# Fitting a helical minibinder to a GNAT acetyltransferase

A proline in a surface helix sits at the centre of this site on the target, a GNAT acetyltransferase domain-containing protein from Bacteroidota. A 64-residue minibinder lays two helices across it.

Target sequence: MLFRETQVTDIPQLSKVRLSVQENRLSNPALVTAQHYHDYLSRRGKGWLCEVGGTVVGFAIADLQDHSIWALFVHPDYQGQGIGKRLHDLLLRWYFQQTRHAIWLSTGPGTRAAAFYRRQGWHETGRTKSGKIRFEREAD

Starting binder: FEDELEEFRQRGQFVRDMAEIIRQHPNASRRAARRAMETMLETQLDAAGRAREAFARWLRGEDQ

Co-folded model of the target and the binder:
């Protein structure tokens, strides 16, 4: 396993991983475009990925403008191996080097993602308009 | 059929958008750019295959 920062040339493989995940599935895949990934990776934040044999199997992207985790996904075949935690920790370390602002995210209730964020010390602060759980985490 | 055709269109747009993005980053590794292009084209070819199969089924359902 290799963990590294994303480059814009990684976007096609990030998209493949995102589309492979069943939880928080996009209702319309066209809603997340190549330009969206580009904006977040080049201007709004930074991303990290895990690759196995040159194939991306997980990634995370921070959004410094919205103060959030924009994406954190692991391919179903690679879940349960600590990849998500490591990507999460890389992201938070970088994020809190950039700012002291609390970071938020949202995810579906009753999902593995929700359980994961609780285990990582995130606090529930409410629900979004769509009914997702809003989580926040302060700088350590 | 229409869903598969729309997926093919969306994959084509993704390819066009990525080609533009790669052009904006001339310092990107040539190997990394080639891998990105290969990945994009594979996904579009897969979508084209699904659309072709869906079209064949659509024609059979219409009775020629």
């Amino acid at each position: 396993m290799l963990f590294r920062e994303t480059q814009v040339t990684d976007i096609p493989q990030l998209s493949k991983v995102r589309l492979s995940v069943q939880e928080n599935r996009l209702s319309n895949p066209a809603l997340v475009t190549a330009q969206h990934y580009h904006d977040y990776l080049s201007r709004r934040g930074k991303g990290w990925l895990c690759e196995v044999g040159g194939t991306v199997v997980g990634f995370a992207i921070a959004d410094l403008q919205d103060h959030s985790i924009w994406a954190l996904f692991v391919h179903p075949d690679y879940q349960g191996q600590g990849i998500g935690k490591r990507l999460h920790d890389l992201l938070l370390r970088w994020y809190f080097q950039q700012t002291r602002h609390a970071i938020w995210l949202s995810t579906g209730p009753g999902t593995r993602a929700a359980a994961f964020y609780r285990r990582q010390g995130w606090h529930e602060t409410g629900r979004t308009k769509s009914g997702k759980i809003r989580f926040e985490r302060e700088a350590d | 059929f229409e869903d598969e055709l729309e997926e093919f269109r969306q994959r084509g747009q993704f390819v066009r958008d990525m080609a533009e993005i790669i052009r904006q980053h001339p310092n990107a590794s040539r190997r990394a750019a080639r891998r990105a292009m290969e990945t994009m084209l594979e996904t579009q070819l897969d979508a084209a295959g699904r659309a072709r199969e869906a079209f064949a089924r659509w024609l059979r359902g219409e009775d020629q």

All structures and outcomes here are model predictions, untested by experiment. Each step makes substitutions in the reference, the best binder so far, and is judged against it.

## Step 1: Ile21→Tyr

Ile21, on the binder's first helix, rests against target Ala34 and His38. Does a tyrosine variant outperform the reference?

Result: No, it is predicted to do far worse. No reliable pose emerges; the ring may be too bulky here.

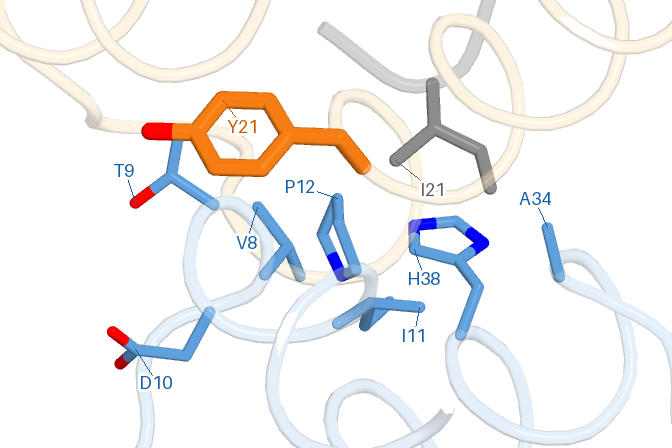
Ile21→Tyr overlaid on the reference pose near target Ala34 and His38, with the old side chain gray, the new one orange and target residues blue. Each close-up shows one of several predicted models, with close polar atoms joined by dashes; a bond that most other predictions lack is treated as absent in the text.

## Step 2: Ile21→Val + Ala36→Gln

Ile21 meets target Ala34 and His38, while Ala36, on the binder's second helix, lies against target Thr9 and the central proline, Pro12. Does this pair tighten or loosen the modelled complex?

Result: It loosens it greatly, leaving the binder's placement uncertain. Valine may fall short, glutamine may crowd the target, or both.

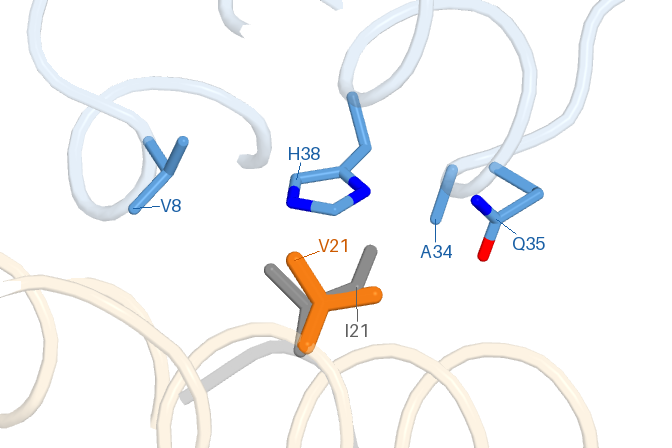
Ile21→Val overlaid on the reference pose near target Val8, Ala34 and His38.

## Step 3: Met18→Phe

Met18, on the first helix, nestles among target Ile11, Pro12 and Ala34. Does phenylalanine favour binding or disfavour it?

Result: Neither, the prediction suggests. The ring keeps Ile11 and Pro12 but loses Ala34, while binder Phe14 gains target Tyr37, perhaps an even trade.

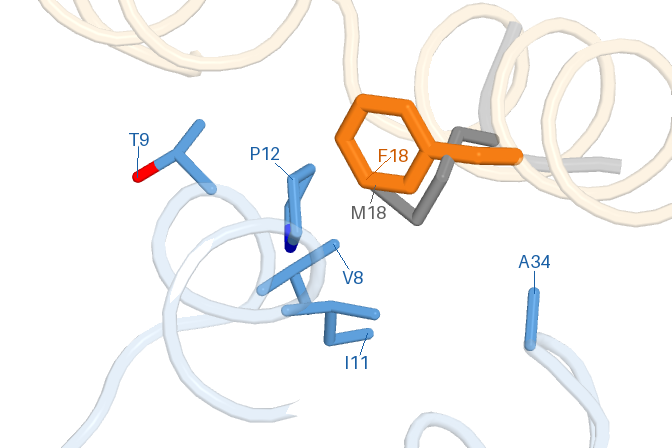
Met18→Phe beside target Ile11, Pro12 and Ala34.

## Step 4: Gln10→Ile + Ala36→Gln

Gln10, on the first helix, touches target Ala30; Ala36 faces target Thr9 and Pro12. How do these substitutions alter recognition?

Result: Predicted recognition worsens sharply, with no dependable pose. Suspicion falls on Gln36, shared with step 2, although neither step isolates it.

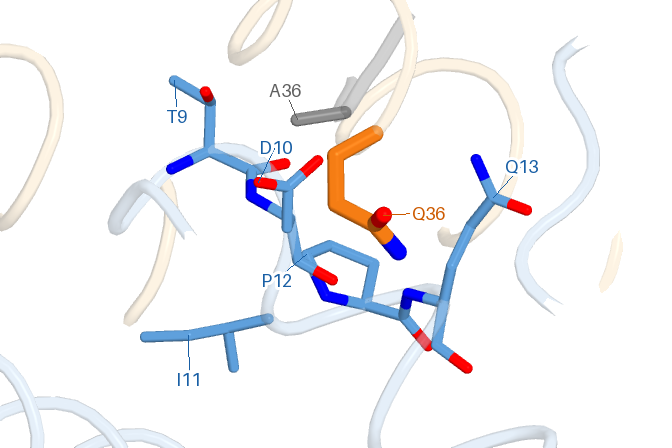
Ala36→Gln overlaid on the reference pose near target Thr9, Pro12 and Gln13.

## Step 5: Ala36→Tyr

Ala36 presents only a methyl group to target Thr9 and Pro12. Would tyrosine be worth keeping?

Result: No, predicted binding declines steeply, and the model cannot place the binder with confidence. The helices probably approach too closely here to admit a large side chain.

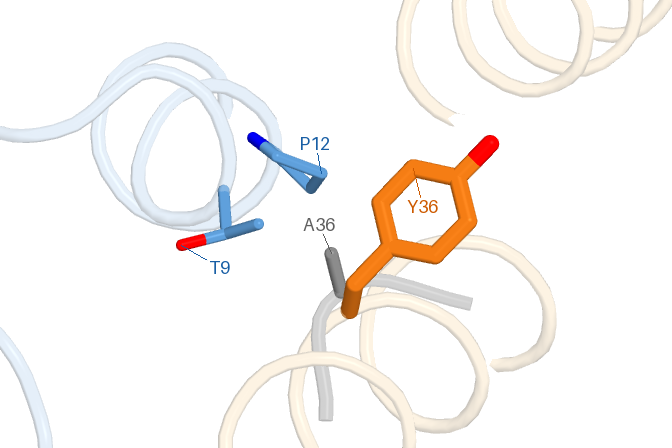
Ala36→Tyr with target Thr9 and Pro12.

## Step 6: Thr43→Leu

Thr43, on the second helix, leans on target Lys16. Does a leucine variant outperform the reference, still the starting binder?

Result: Yes, it is predicted to bind better and becomes the reference. Leu43 also meets Lys16, and its longer, nonpolar side chain plausibly suits the lysine's hydrocarbon stem better.

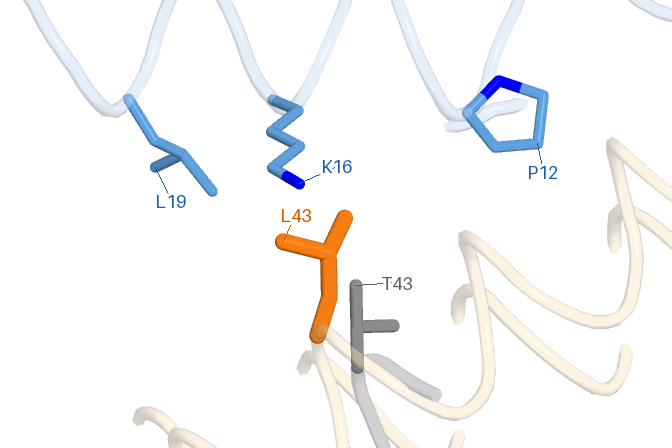
Thr43→Leu near target Pro12, Lys16 and Leu19.

## Step 7: Arg11→Lys + His25→Ile

In this reference, first-helix Arg11 hydrogen-bonds to target Ser15, and His25, in the binder's connecting loop, touches target Val8. Does the pair tighten or loosen the modelled complex?

Result: It loosens it greatly. Lys11 loses the hydrogen bond and only grazes target Leu19. Ile25 keeps Val8, but binder Ile21 loses touch with it. Either substitution could be responsible.

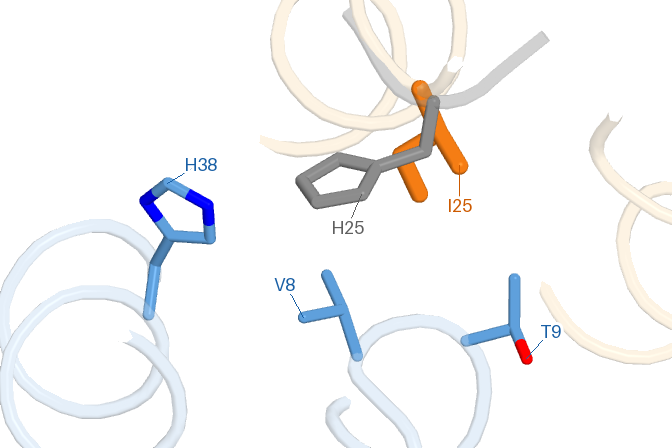
His25→Ile near target Val8, Thr9 and His38.

## Step 8: Met40→Ala

Met40, on the second helix, lies against target Pro12. Does alanine favour binding or disfavour it?

Result: It favours predicted binding and is carried forward alongside Leu43. Ala40 still touches Pro12, though binder Phe14 loses target Ile11. A small side chain may let the helix settle more comfortably over the rigid proline ring.

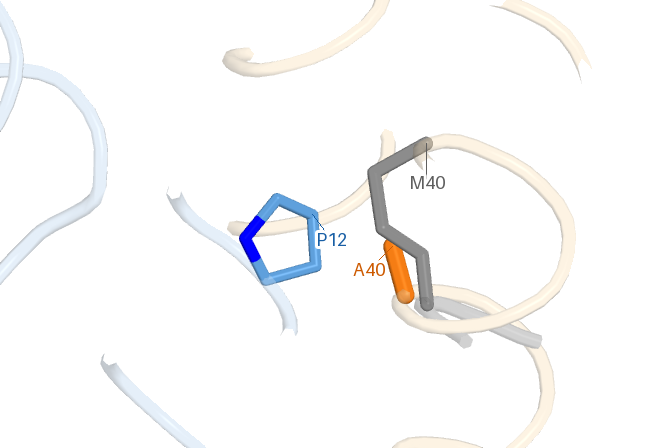
Met40→Ala beside target Pro12.

## Step 9: Ala32→Gln

Ala32, early in the second helix, contacts target Thr9. How does glutamine alter recognition?

Result: Predicted recognition is essentially unchanged. Gln32 keeps Thr9 and hydrogen-bonds to target Gln7. Such a bond may gain little because it replaces bonds to water.

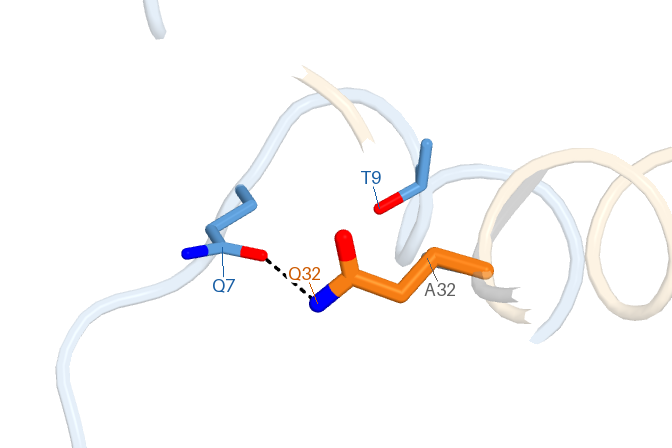
Ala32→Gln with target Gln7 and Thr9.

## Step 10: Phe14→Tyr

Phe14, on the first helix, is surrounded by target Pro12, Ser15, Thr33 and Ala34. Would tyrosine be worth keeping?

Result: No, predicted binding declines. The ring exchanges Pro12 for target Ile11 and keeps its other neighbours. The added hydroxyl may be hard to accommodate without a hydrogen-bond partner.

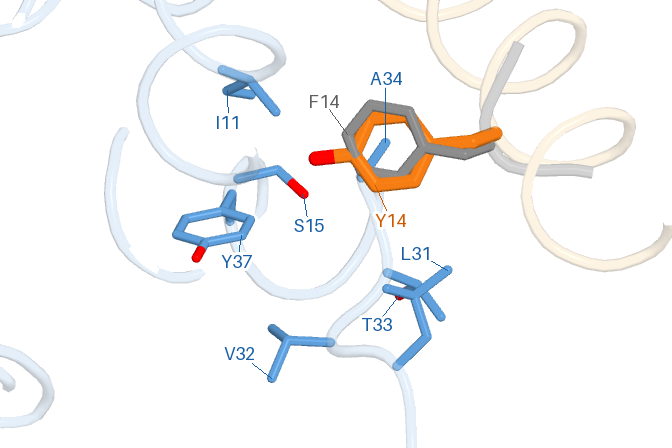
Phe14→Tyr among target Ile11, Ser15, Thr33 and Ala34.

## Step 11: Ala33→Met

Ala33, on the second helix, only brushes target Thr9. Does a methionine variant outperform the reference?

Result: No, predicted performance is on par. Met33 also just skims Thr9, suggesting that its extra length lies outside the interface.

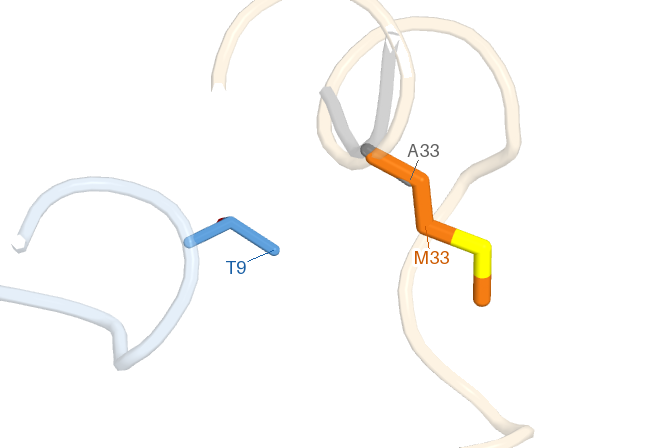
Ala33→Met near target Thr9.

## Step 12: Ala33→Tyr

The same alanine, at the fringe of target Thr9, now becomes aromatic. Does tyrosine tighten or loosen the modelled complex?

Result: Neither, to any clear degree. Tyr33 makes fuller contact with Thr9, but covering this edge apparently adds little.

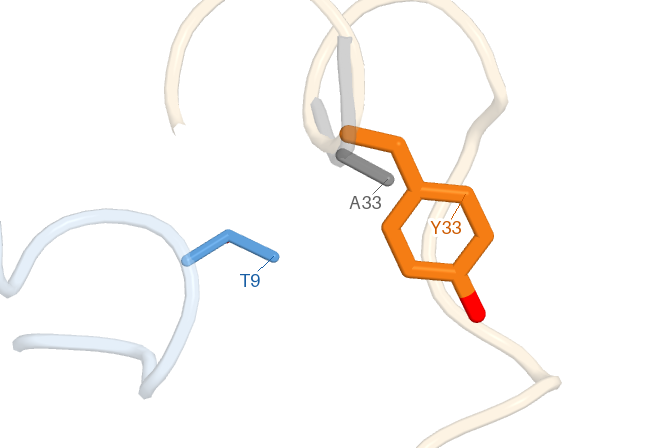
Ala33→Tyr near target Thr9.

## Step 13: Glu7→Arg

Glu7, early in the first helix, has no lasting contact with the target. Does reversing its charge favour binding or disfavour it?

Result: Neither, it seems from the model. Arg7 only grazes target Asn28 and Pro29, probably too lightly to matter.

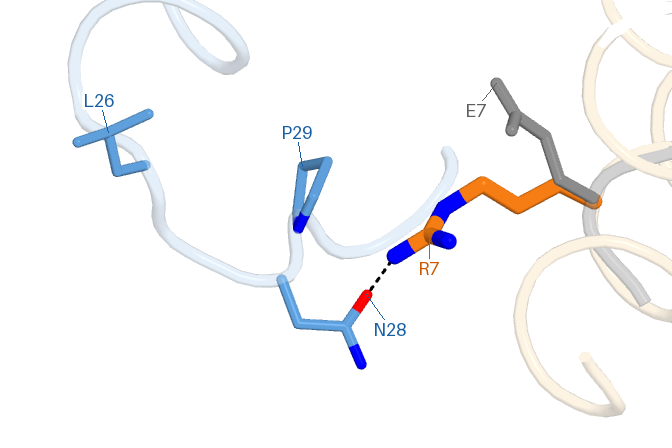
Glu7→Arg near target Leu26, Asn28 and Pro29.

## Step 14: Glu7→Asp

Aspartate keeps the charge of the unengaged Glu7 on a shorter side chain. How does it alter recognition?

Result: Predicted recognition stays about the same. Asp7 finds no regular partner either. Binder Arg11 loses its hydrogen bond to target Ser15, which suggests that this loss alone does not explain step 7.

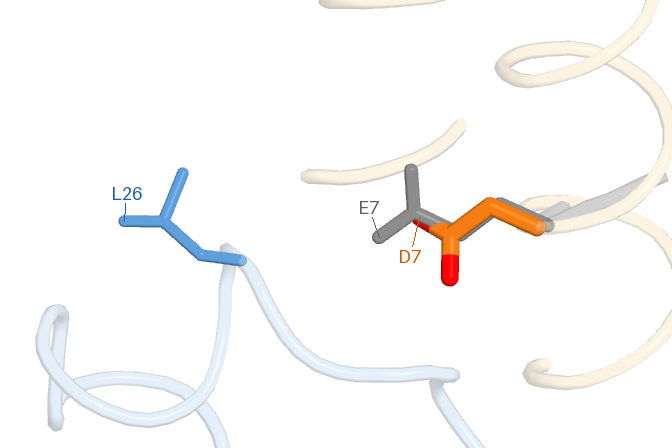
Glu7→Asp near target Leu26.

## Step 15: Met18→Phe + Ala32→Gln

Met18 touches target Ile11, Pro12 and Ala34, and Ala32 touches target Thr9. Would the two substitutions be worth keeping together?

Result: Not especially; predicted binding barely changes. Phe18 again gives up Ala34, and Gln32 meets Thr9 without its earlier hydrogen bond. Gains and losses elsewhere may cancel.

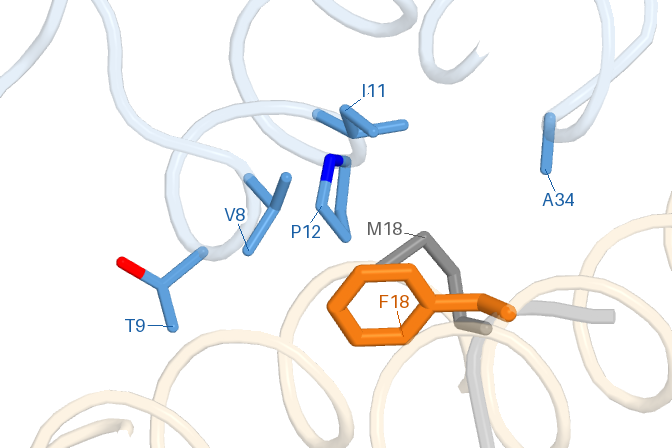
Met18→Phe in the paired variant, beside target Ile11, Pro12 and Ala34.

## Step 16: Ala32→Leu

Ala32, against target Thr9, now takes a larger nonpolar side chain. Does this variant outperform the reference?

Result: No, the two are predicted to be level. Leu32 keeps Thr9, and binder Asp17 gains target Gln35. With alanine, glutamine and leucine faring alike, the position appears to have room to spare.

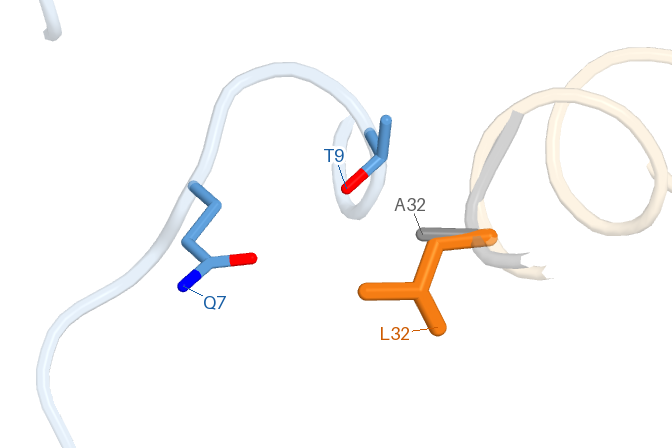
Ala32→Leu with target Gln7 and Thr9.

## Step 17: Ala40→Glu

Ala40 sits on target Pro12. Does glutamate tighten or loosen the modelled complex?

Result: It loosens it. Glu40 still reaches Pro12, but binder Phe14 shifts from that proline to target Ile11. Since methionine also trails alanine, size is a likely cause, perhaps compounded by placing a charge beside a nonpolar ring.

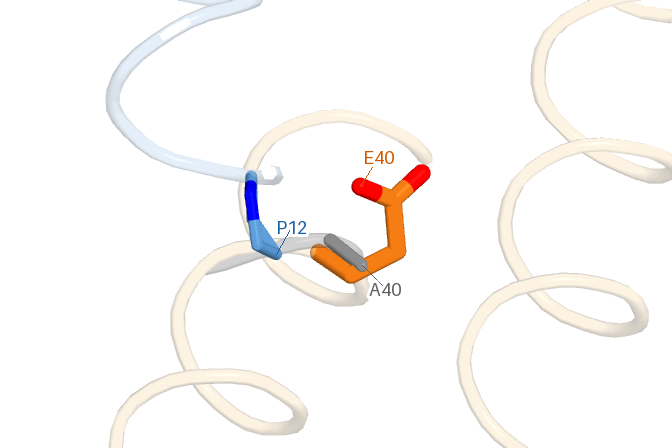
Ala40→Glu beside target Pro12.

## Step 18: Asp17→Phe + Ile21→Tyr

On the first helix, Asp17 skims target Ala34, while Ile21 fits among target Val8, Ala34 and His38. Do two aromatic rings favour binding or disfavour it?

Result: They strongly disfavour predicted binding. Phe17 covers target Ala34, Gln35 and His38, while Tyr21 lies against target Val8 and Thr9. Binder Met18 loses target Ile11 and Ala34, and binder His25 loses Val8. Crowding seems likely, consistent with step 1, though the share due to Phe17 is unknown.

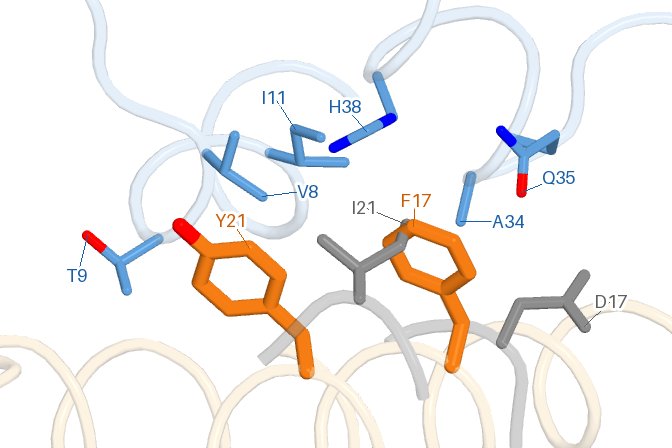
Asp17→Phe + Ile21→Tyr near target Val8, Thr9, Ala34 and His38.

## Step 19: Phe1→Met + Leu45→Asn

Neither Phe1, at the binder's amino terminus, nor Leu45, on its second helix, stays in touch with the target. Would this pair be worth keeping?

Result: Yes, predicted binding improves, and both are kept. Neither new residue engages the target, although binder Gln10 moves from target Ala30 to Leu31 and binder Phe14 regains target Ile11. Similar shifts accompany neutral steps, so the contacts do not explain the gain, and neither substitution can be credited alone.

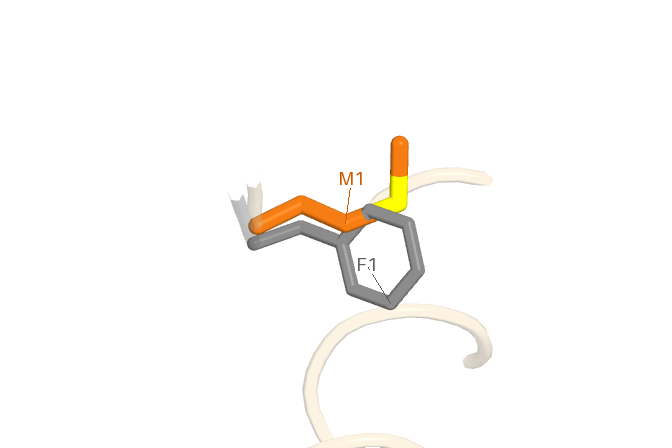
Phe1→Met, with no target residue close enough to be drawn.

## What this target wants from a binder

The best design of the series carries Phe1→Met + Met40→Ala + Thr43→Leu + Leu45→Asn and is predicted to bind far better than the start.

Final binder: MEDELEEFRQRGQFVRDMAEIIRQHPNASRRAARRAMETALELQNDAAGRAREAFARWLRGEDQ

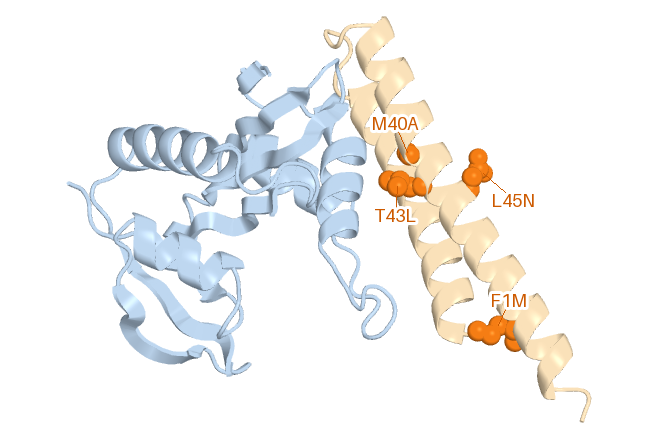
The final complex, with the target pale blue, the binder pale orange and side chains that differ from the start as orange spheres.

The predictions favour a nonpolar stripe on the binder's first helix, where Phe14, Met18 and Ile21 together cover target Val8, Ile11, Pro12, Ala34 and His38. Binder position 18 tolerates phenylalanine, but tyrosine is best avoided at 14 and especially at 21.

On the second helix, they favour small side chains, Ala36 and Ala40, over target Pro12, and the nonpolar Leu43 along target Lys16. Avoid bulk at binder position 36, and long or acidic side chains at 40.

Polar contacts ring this core in the final model. Binder Arg11 and His25 hydrogen-bond to target Ser15 and His38 and are safest retained, since replacing both is costly. Binder Glu7 and Glu42 form salt bridges with target Arg25 and Lys16, though no step isolates their value. The substitutions tried at binder positions 7, 32 and 33 make little difference, so the predictions favour a close fit around the proline over extra contacts at the rim.